Designing a minibinder for a polar, loop-rich site on a gamma-glutamyl-gamma-aminobutyrate hydrolase family protein

This site poses a problem of solvation. It is built mostly from loops, with a few greasy side chains scattered among acids, bases, histidines and exposed backbone. A binder has to cover that surface while paying for the water it strips from each polar group. The target was a gamma-glutamyl-gamma-aminobutyrate hydrolase family protein from Fusobacteriaceae, and the binder was a helical miniprotein of 92 residues.

Target sequence: MKNMIVGLSGSQRDFDNTGFIRDYVNNHYSDSIIKIGGTPISLPLTEDEKTISKYIDLIDGLILTGGGDINPQLFQEESLPETQTPDLRRDSFDMLLIKYAIKKNIPILGVCRGMQLLNVYFGGTLYQDLKYNEEVYLKHLQGDGSPHIPVHKIIPVEDSFLNKLFTDDLWVNSFHHQSIKAVGDKLQISAKSSDNVIEAIEYIDDNHFILGVQWHPEMMYSQGNNGDMKELFQYFMESLKQKRK

Starting binder: GSLRFTPEELRELFNEFVDQGGSSAYDFLEFLKRDIEERAGGDPDLQLRLLENLLDVLNEDMEAFLAEIPEDFFFDLIDRVQQKIQEYRARQ

In silico complex, binder last:
Amino acid sequence: MKNMIVGLSGSQRDFDNTGFIRDYVNNHYSDSIIKIGGTPISLPLTEDEKTISKYIDLIDGLILTGGGDINPQLFQEESLPETQTPDLRRDSFDMLLIKYAIKKNIPILGVCRGMQLLNVYFGGTLYQDLKYNEEVYLKHLQGDGSPHIPVHKIIPVEDSFLNKLFTDDLWVNSFHHQSIKAVGDKLQISAKSSDNVIEAIEYIDDNHFILGVQWHPEMMYSQGNNGDMKELFQYFMESLKQKRK
Amino acid sequence: GSLRFTPEELRELFNEFVDQGGSSAYDFLEFLKRDIEERAGGDPDLQLRLLENLLDVLNEDMEAFLAEIPEDFFFDLIDRVQQKIQEYRARQ
């Protein structure tokens, strides 16, 4: 059958402080897509809207990759001390990717920052740091060790996509200091942690696959061969086939 | 001596910080601030030298840190240490 093409949103960074900027995507994303039988392509960060629209024409599905913090002005807040200096180019790039992917009915999986960005795109807000959510008591930033090792469970919401996919408790890794505060328009909660952190969101329209997850399934699948994350990527890949007609 | 951070010391401090519920690079630099102030005895010139040493260690051992510390946390810490150094130099 046709090998599906998955676009991966790219970042830029000067890794060694030489002034030499590199386009990059963490290899866990591409490794996961290859492993599940898809074809990954990285989408180099650009401000050219025509090129961004063309990227969307070339792909069957989009992964919004992780990254740094989103500019709080995008959800009508002033920056707090814990918030990283925003990458305005990355914010604008990802917003345009979302816009064109929705317009052209391309399925979207948002990972970590990607979930938060989907939420903000739809008018939602974020806790700029977990300390501002008084309900939090679990570790949501795991220390050194194996990033594929889960640290807490999530509880799928009744009748959500994740509830239909997973029959048992789902255990996930965690590498974030921000979380969703108010859920954006046309989105609903798919799963929460035991301490009420929103861990997944989904689009309310069943005709468009849009899923955001707060954890890093790509690290759990590519590095740890996690069976539940394999099923999550299989579900995403199936959505590419069904959404095409 | 105690006027220098080592890579092993910084990794241990990071793990201690995370185990106490810490999650942001901003708060981690505040966590380190008490250690810097104790070592420097309130001397701003020594505080600056400690910050410069911290930045040097983070840059020189970057690959080892990125194997254990999330990328966005690490680079945010780098940026914040650089900004703090600039603040101390501007007061000189």

All structures and binding changes here came from a computational model assessing predicted interfaces, and none was measured. Each step was made on the current lead, meaning the best design up to that point, and compared with it.

Step 1. I69P changed a binder residue in the loop just before helix 4, where the isoleucine had no steady contact with the target. With I69P in place, the binder was predicted to outperform the starting design by a large margin, and it became the current lead. The proline made no steady contact either, but binder R11 gained a salt bridge to target D144 and binder F14 settled against target L141, while binder E71 let go of target Y24. Proline restricts backbone rotation, so it may have held the loop in a shape that seated the rest of the binder better.

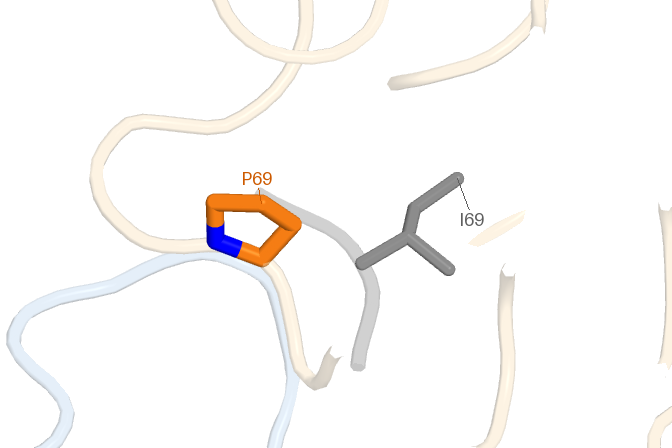
Close-up of I69P, with the old side chain gray and the new one orange; target residues are blue in these views, though none is near enough to appear here. Here and below, any dashes link polar atoms that lie close in one sampled model; a bond that most other predictions lack is treated as absent in the text.

Step 2. E60Q removed a charge from binder helix 3, at a position with no lasting target contact. Predicted binding after E60Q was on par with that of the current lead, and the change was not kept. The glutamine also stayed clear of the target, which probably explains the indifference.

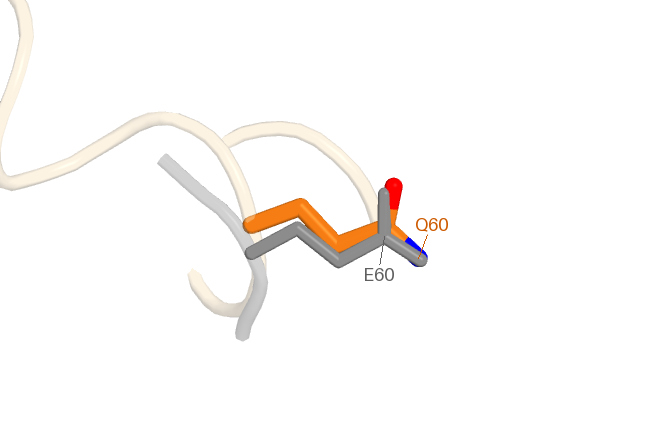
Close-up of E60Q, with no target residue near enough to draw.

Step 3. F75Y added a hydroxyl to a binder ring in helix 4 that lay against target R13, F15 and Y24. The F75Y variant showed essentially unchanged binding in the model and was set aside. The tyrosine kept R13 and F15 but lost Y24, and target R13 switched its salt bridge from binder D79 to D72. Either ring seemed able to cover this patch.

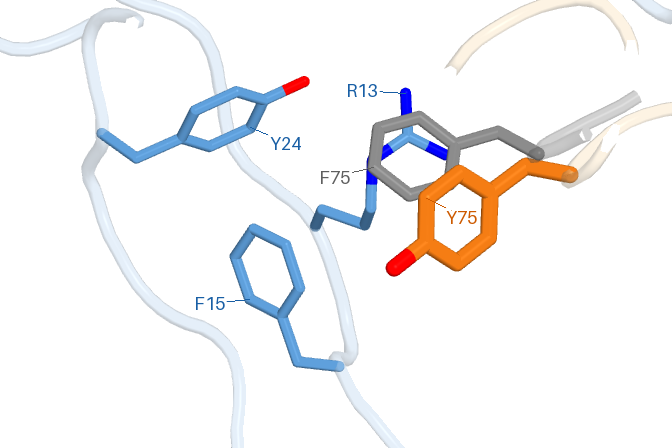
Close-up of F75Y with target R13, F15 and Y24.

Step 4. S24D replaced a small binder loop residue that was tucked against target E82 and H177. Bearing S24D, the binder was predicted to bind much less strongly, so the serine stayed. The model no longer placed the binder with any confidence, leaving no new contacts to interpret. A likely cause was forcing a larger, negative side chain next to the carboxylate of target E82, with D129 also nearby.

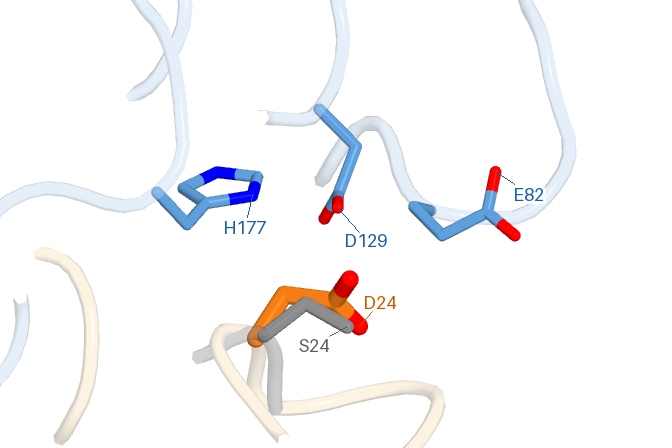
Close-up of S24D with target E82, D129 and H177.

Step 5. D19I+E68Q neutralized two binder acids. D19, in helix 1, formed a salt bridge with target K139, while loop residue E68 hydrogen-bonded to target H28 and rested on P147. With both in place, the binder underperformed the current lead in the prediction, and the pair was dropped. I19 found no steady partner, and Q68 only grazed target G145 and P147. Losing the salt bridge or the hydrogen bond could each explain the result, and this step could not separate them.

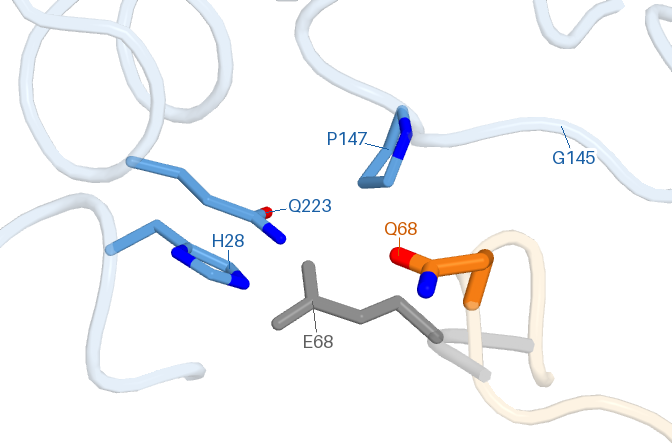
Close-up of E68Q with target H28, G145, P147 and Q223.

Step 6. F65L+E68L put leucines at the end of binder helix 3 and in the following loop. F65 had only brushed target D144, and E68 had its contacts with target H28 and P147. Computed binding was on par with that of the current lead, which stayed as it was. L65 had no steady contact, and L68 moved onto target D144. The H28 hydrogen bond thus looked dispensable, shifting suspicion in step 5 toward D19I without proving it.

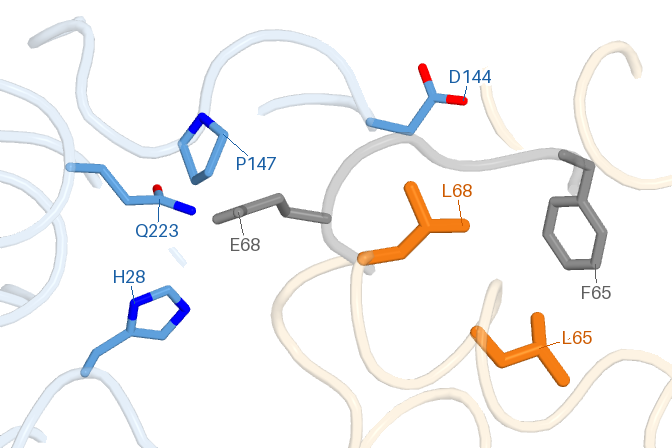
Close-up of F65L+E68L with target H28, D144, P147 and Q223.

Step 7. R11E reversed the charge of the binder helix 1 residue that packed and formed a salt bridge with target D144. The R11E variant showed about the same predicted binding and was not carried forward. E11 still lay against D144, now acid beside acid. Water may have screened the pair, and the result suggested that the R11 salt bridge was not the main source of the gain in step 1.

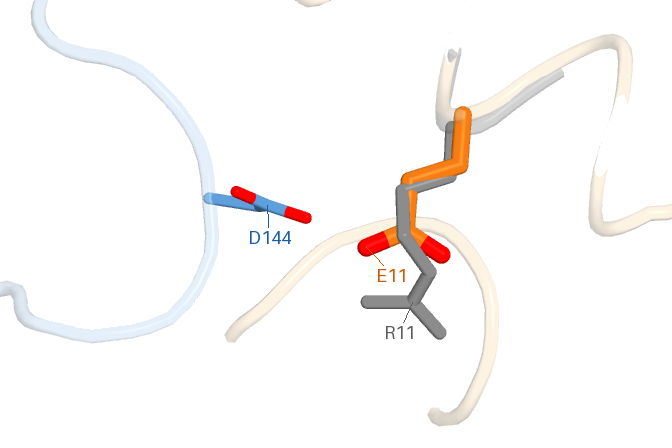
Close-up of R11E with target D144.

Step 8. P70F enlarged the residue at the start of binder helix 4, where proline sat on target F175. Bearing P70F, the binder was expected to bind with unchanged strength, so the lead kept its proline. The phenyl ring reached target L141, G143 and D144 as well as F175, but binder E71 lost a hydrogen bond to target N26 and binder E68 left target P147. The extra packing may have been offset by these rearrangements.

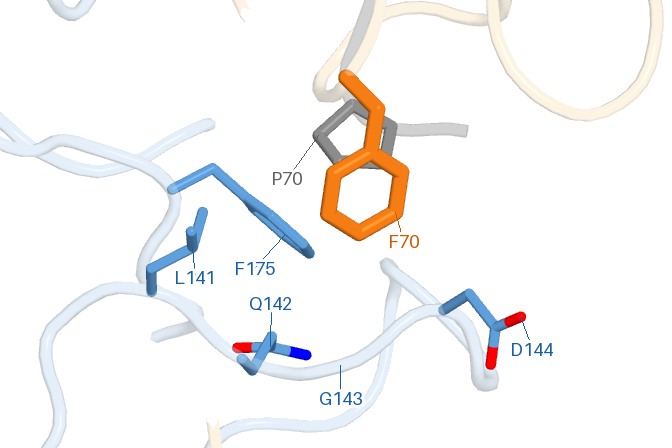
Close-up of P70F with target L141, Q142, G143, D144 and F175.

Step 9. L66H+D76Q altered a binder loop leucine that packed on target D144 and a helix 4 aspartate that lay on target Q84, close to the like charge of target D69. With this pair, the binder was modelled to fall behind the current lead, and neither change was kept. Q76 hydrogen-bonded to target D69 and Q84, which looked favorable, whereas H66 had no steady contact. Lost leucine packing was a plausible cause, although neither change was tested alone.

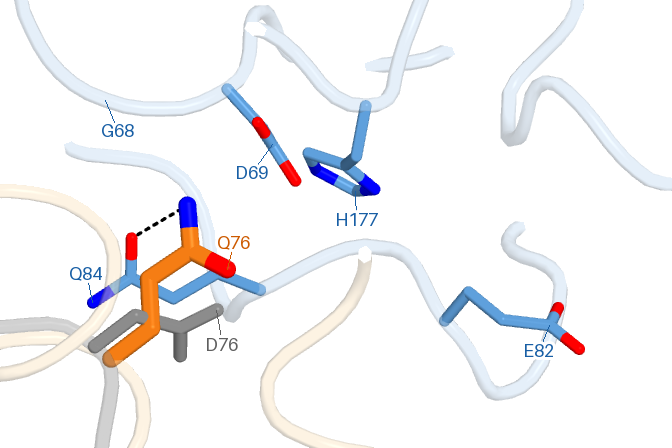
Close-up of D76Q with target G68, D69, E82, Q84 and H177.

Step 10. V18I added a carbon to a binder helix 1 side chain that rested on target L141. Predicted binding after V18I was level with that of the current lead, and valine was retained. The isoleucine touched target K139 as well as L141. There seemed to be room for a slightly larger hydrophobic group, but little reward for it.

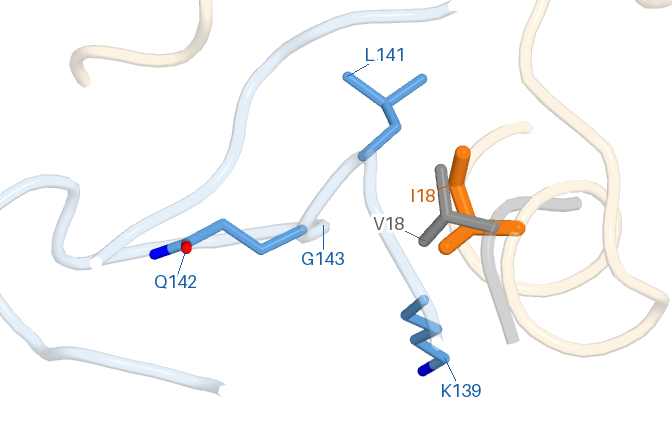
Close-up of V18I with target K139, L141, Q142 and G143.

Step 11. F14M+S23D changed a binder helix 1 ring that covered target L141 and G143, and a loop serine that sat against target H177. The variant showed sharply reduced binding in the model and was discarded. M14 hardly reached L141, D23 stayed on H177 but came close to the negative charge of target D129, and the whole binder shifted. Thinner hydrophobic packing and charge repulsion could both have contributed. The latter would echo step 4, where the neighboring serine became an acid.

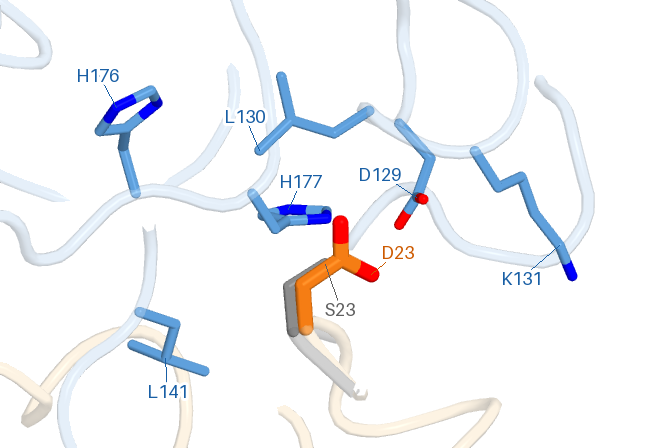
Close-up of S23D with target D129, L130, K131, L141, H176 and H177.

Step 12. E71L+D76Y replaced two acids in binder helix 4. E71 had hydrogen-bonded to target N26, and D76 lay on target Q84 near D69. Bearing both substitutions, the binder was predicted to bind far less strongly, and the lead stood. L71 made no steady contact and Y76 stayed on Q84, while binder R80 lost its hydrogen bonds to the backbone of target P81 and T83. The bulky tyrosine may have displaced that arginine, but the loss at position 71 was another candidate.

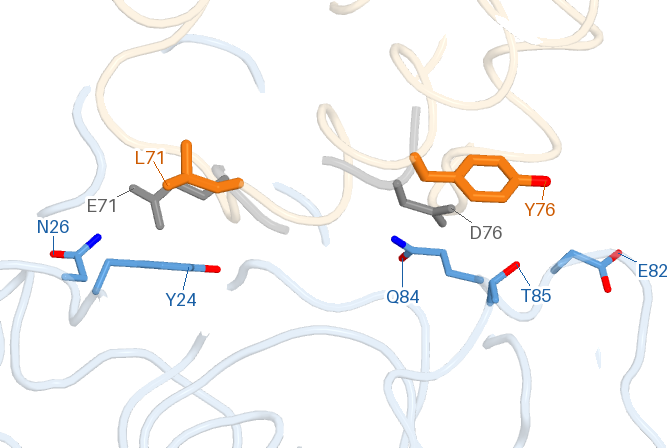
Close-up of E71L+D76Y with target Y24, N26, E82, Q84 and T85.

Step 13. E71L+R80E again removed the binder's partner for target N26, this time along with the helix 4 arginine that bonded to the backbone of target P81, E82 and T83. With these in place, the binder underperformed the current lead by a wide predicted margin, and the pair was rejected. L71 again had no steady contact, and E80 turned to hydrogen-bond with target Q84. Glutamate cannot donate to backbone carbonyls as arginine does. Steps 12 and 13 shared both E71L and the loss of R80's backbone bonds, so either could have been responsible.

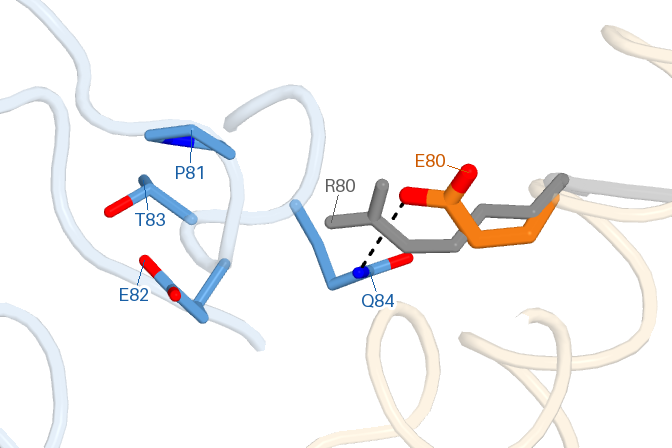
Close-up of R80E with target P81, E82, T83 and Q84.

Step 14. I78K put a charge on binder helix 4 where isoleucine had only skimmed target R13. Computed binding after I78K was comparable to that of the current lead, so it was not adopted. The lysine merely grazed target F15 and N17. This position probably lay too far out on the rim for its chemistry to matter much.

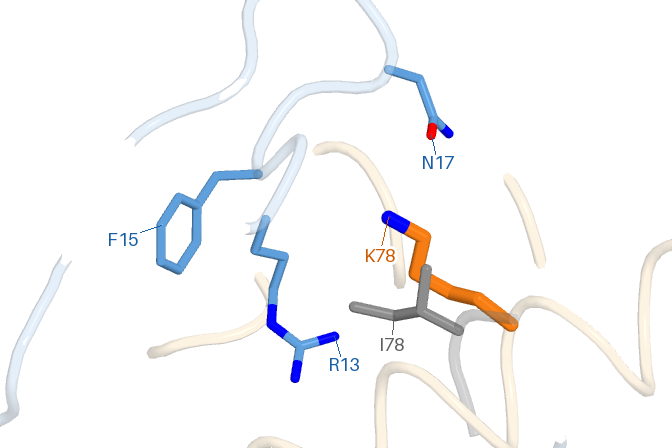
Close-up of I78K with target R13, F15 and N17.

Step 15. Y26E+F65W changed a binder helix 2 tyrosine that packed on target P81 and E82, together with the phenylalanine that brushed target D144. The variant showed greatly reduced predicted binding and was dropped. E26 remained against P81 and E82, and W65 had no steady target contact. Trading an aromatic face on proline for an acid beside an acid seemed the likelier cause, especially as position 65 had accepted leucine in step 6. The larger tryptophan could still have disturbed the binder's own packing.

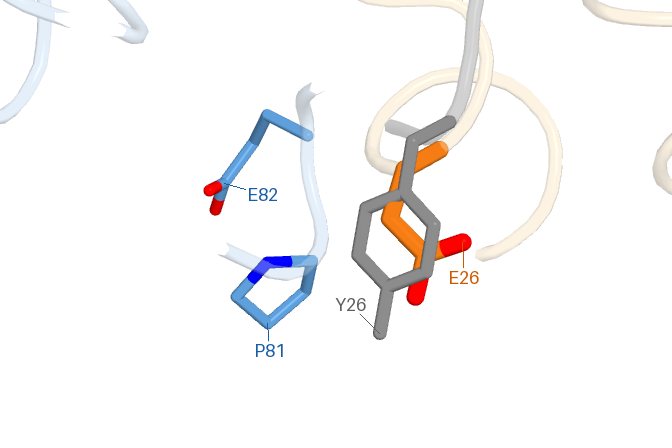
Close-up of Y26E with target P81 and E82.

Step 16. N15F replaced a binder helix 1 asparagine that hydrogen-bonded to target D144, including its backbone. Bearing N15F, the binder was expected to bind about as strongly as before, and the asparagine stayed. The new ring lay on target G143 and D144, so packing may have roughly repaid the lost hydrogen bonding.

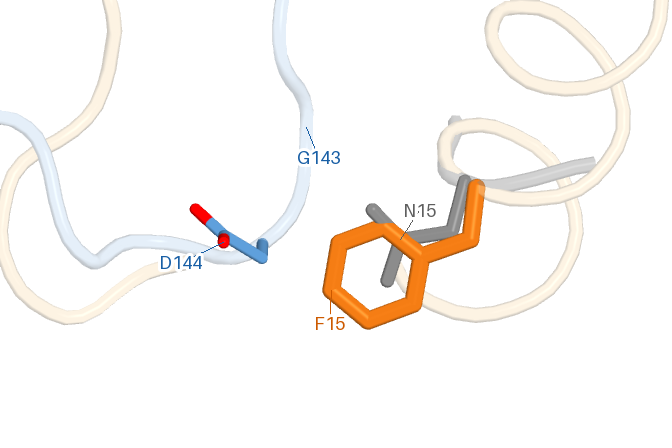
Close-up of N15F with target G143 and D144.

Step 17. E68T+P70L changed the binder residues on either side of P69. E68 had contacted target H28 and P147, and P70 had sat on target F175. With E68T+P70L in place, the binder was predicted to outperform the current lead, and it became the new one. T68 only lightly touched target N26 and M219, while L70 packed on D144 and F175. Binder P69 now reached target H216, binder L66 met target F15, and binder F14 extended to target D144. Since a larger residue at position 70 had brought no gain in step 8, a better seating of the whole loop was a plausible explanation. Neither change could be credited alone.

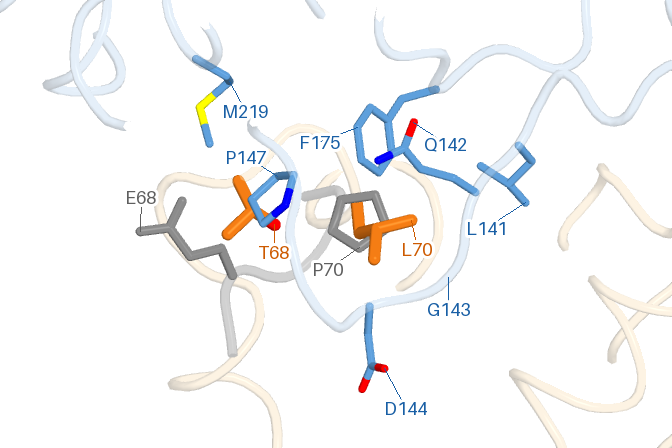
Close-up of E68T+P70L with target L141, Q142, G143, D144, P147, F175 and M219.

The best design overall carried E68T+I69P+P70L. It was predicted to bind far better than the start, with a confidently modelled interface.

Final binder: GSLRFTPEELRELFNEFVDQGGSSAYDFLEFLKRDIEERAGGDPDLQLRLLENLLDVLNEDMEAFLATPLEDFFFDLIDRVQQKIQEYRARQ

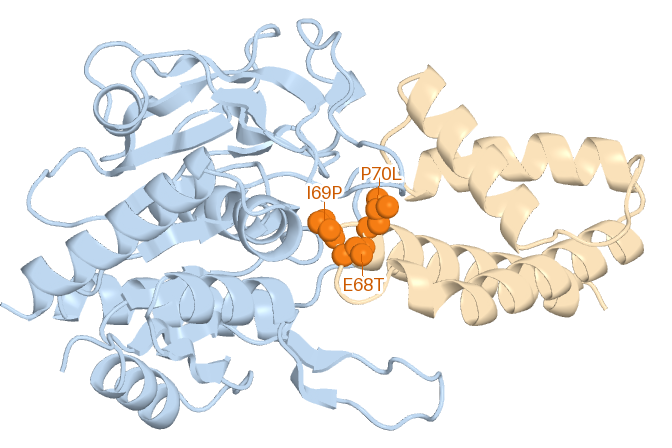
The final complex, with the target pale blue, the binder pale orange and the side chains that differ from the start shown as orange spheres.

For this target, the predictions favored hydrophobic cover over L141 and F175, supplied by binder F14, V18, L70 and F73. The clearest gain came from proline at binder position 69, which ended up against target F175, H216 and M219 once flanked by T68 and L70. Either aromatic ring tried at binder position 75 suited target R13 and F15.

Near target E82, D129 and H177, the predictions favored small neutral residues at binder positions 23 and 24 and an aromatic at 26. Every variant that added an acid there fared much worse, although only S24D was tested alone. The polar contacts that looked worth keeping, all judged from paired changes, were binder D19 with target K139, binder R80 with the target backbone at P81 and T83, and binder E71 with target Y24 or N26. Binder positions 11, 15, 60 and 78 tolerated the swaps tried, and extra bulk alone at 15, 18 or 70 earned no predicted gain. The main things to avoid were new negative charge beside the target's acidic patch and the loss of those polar partners.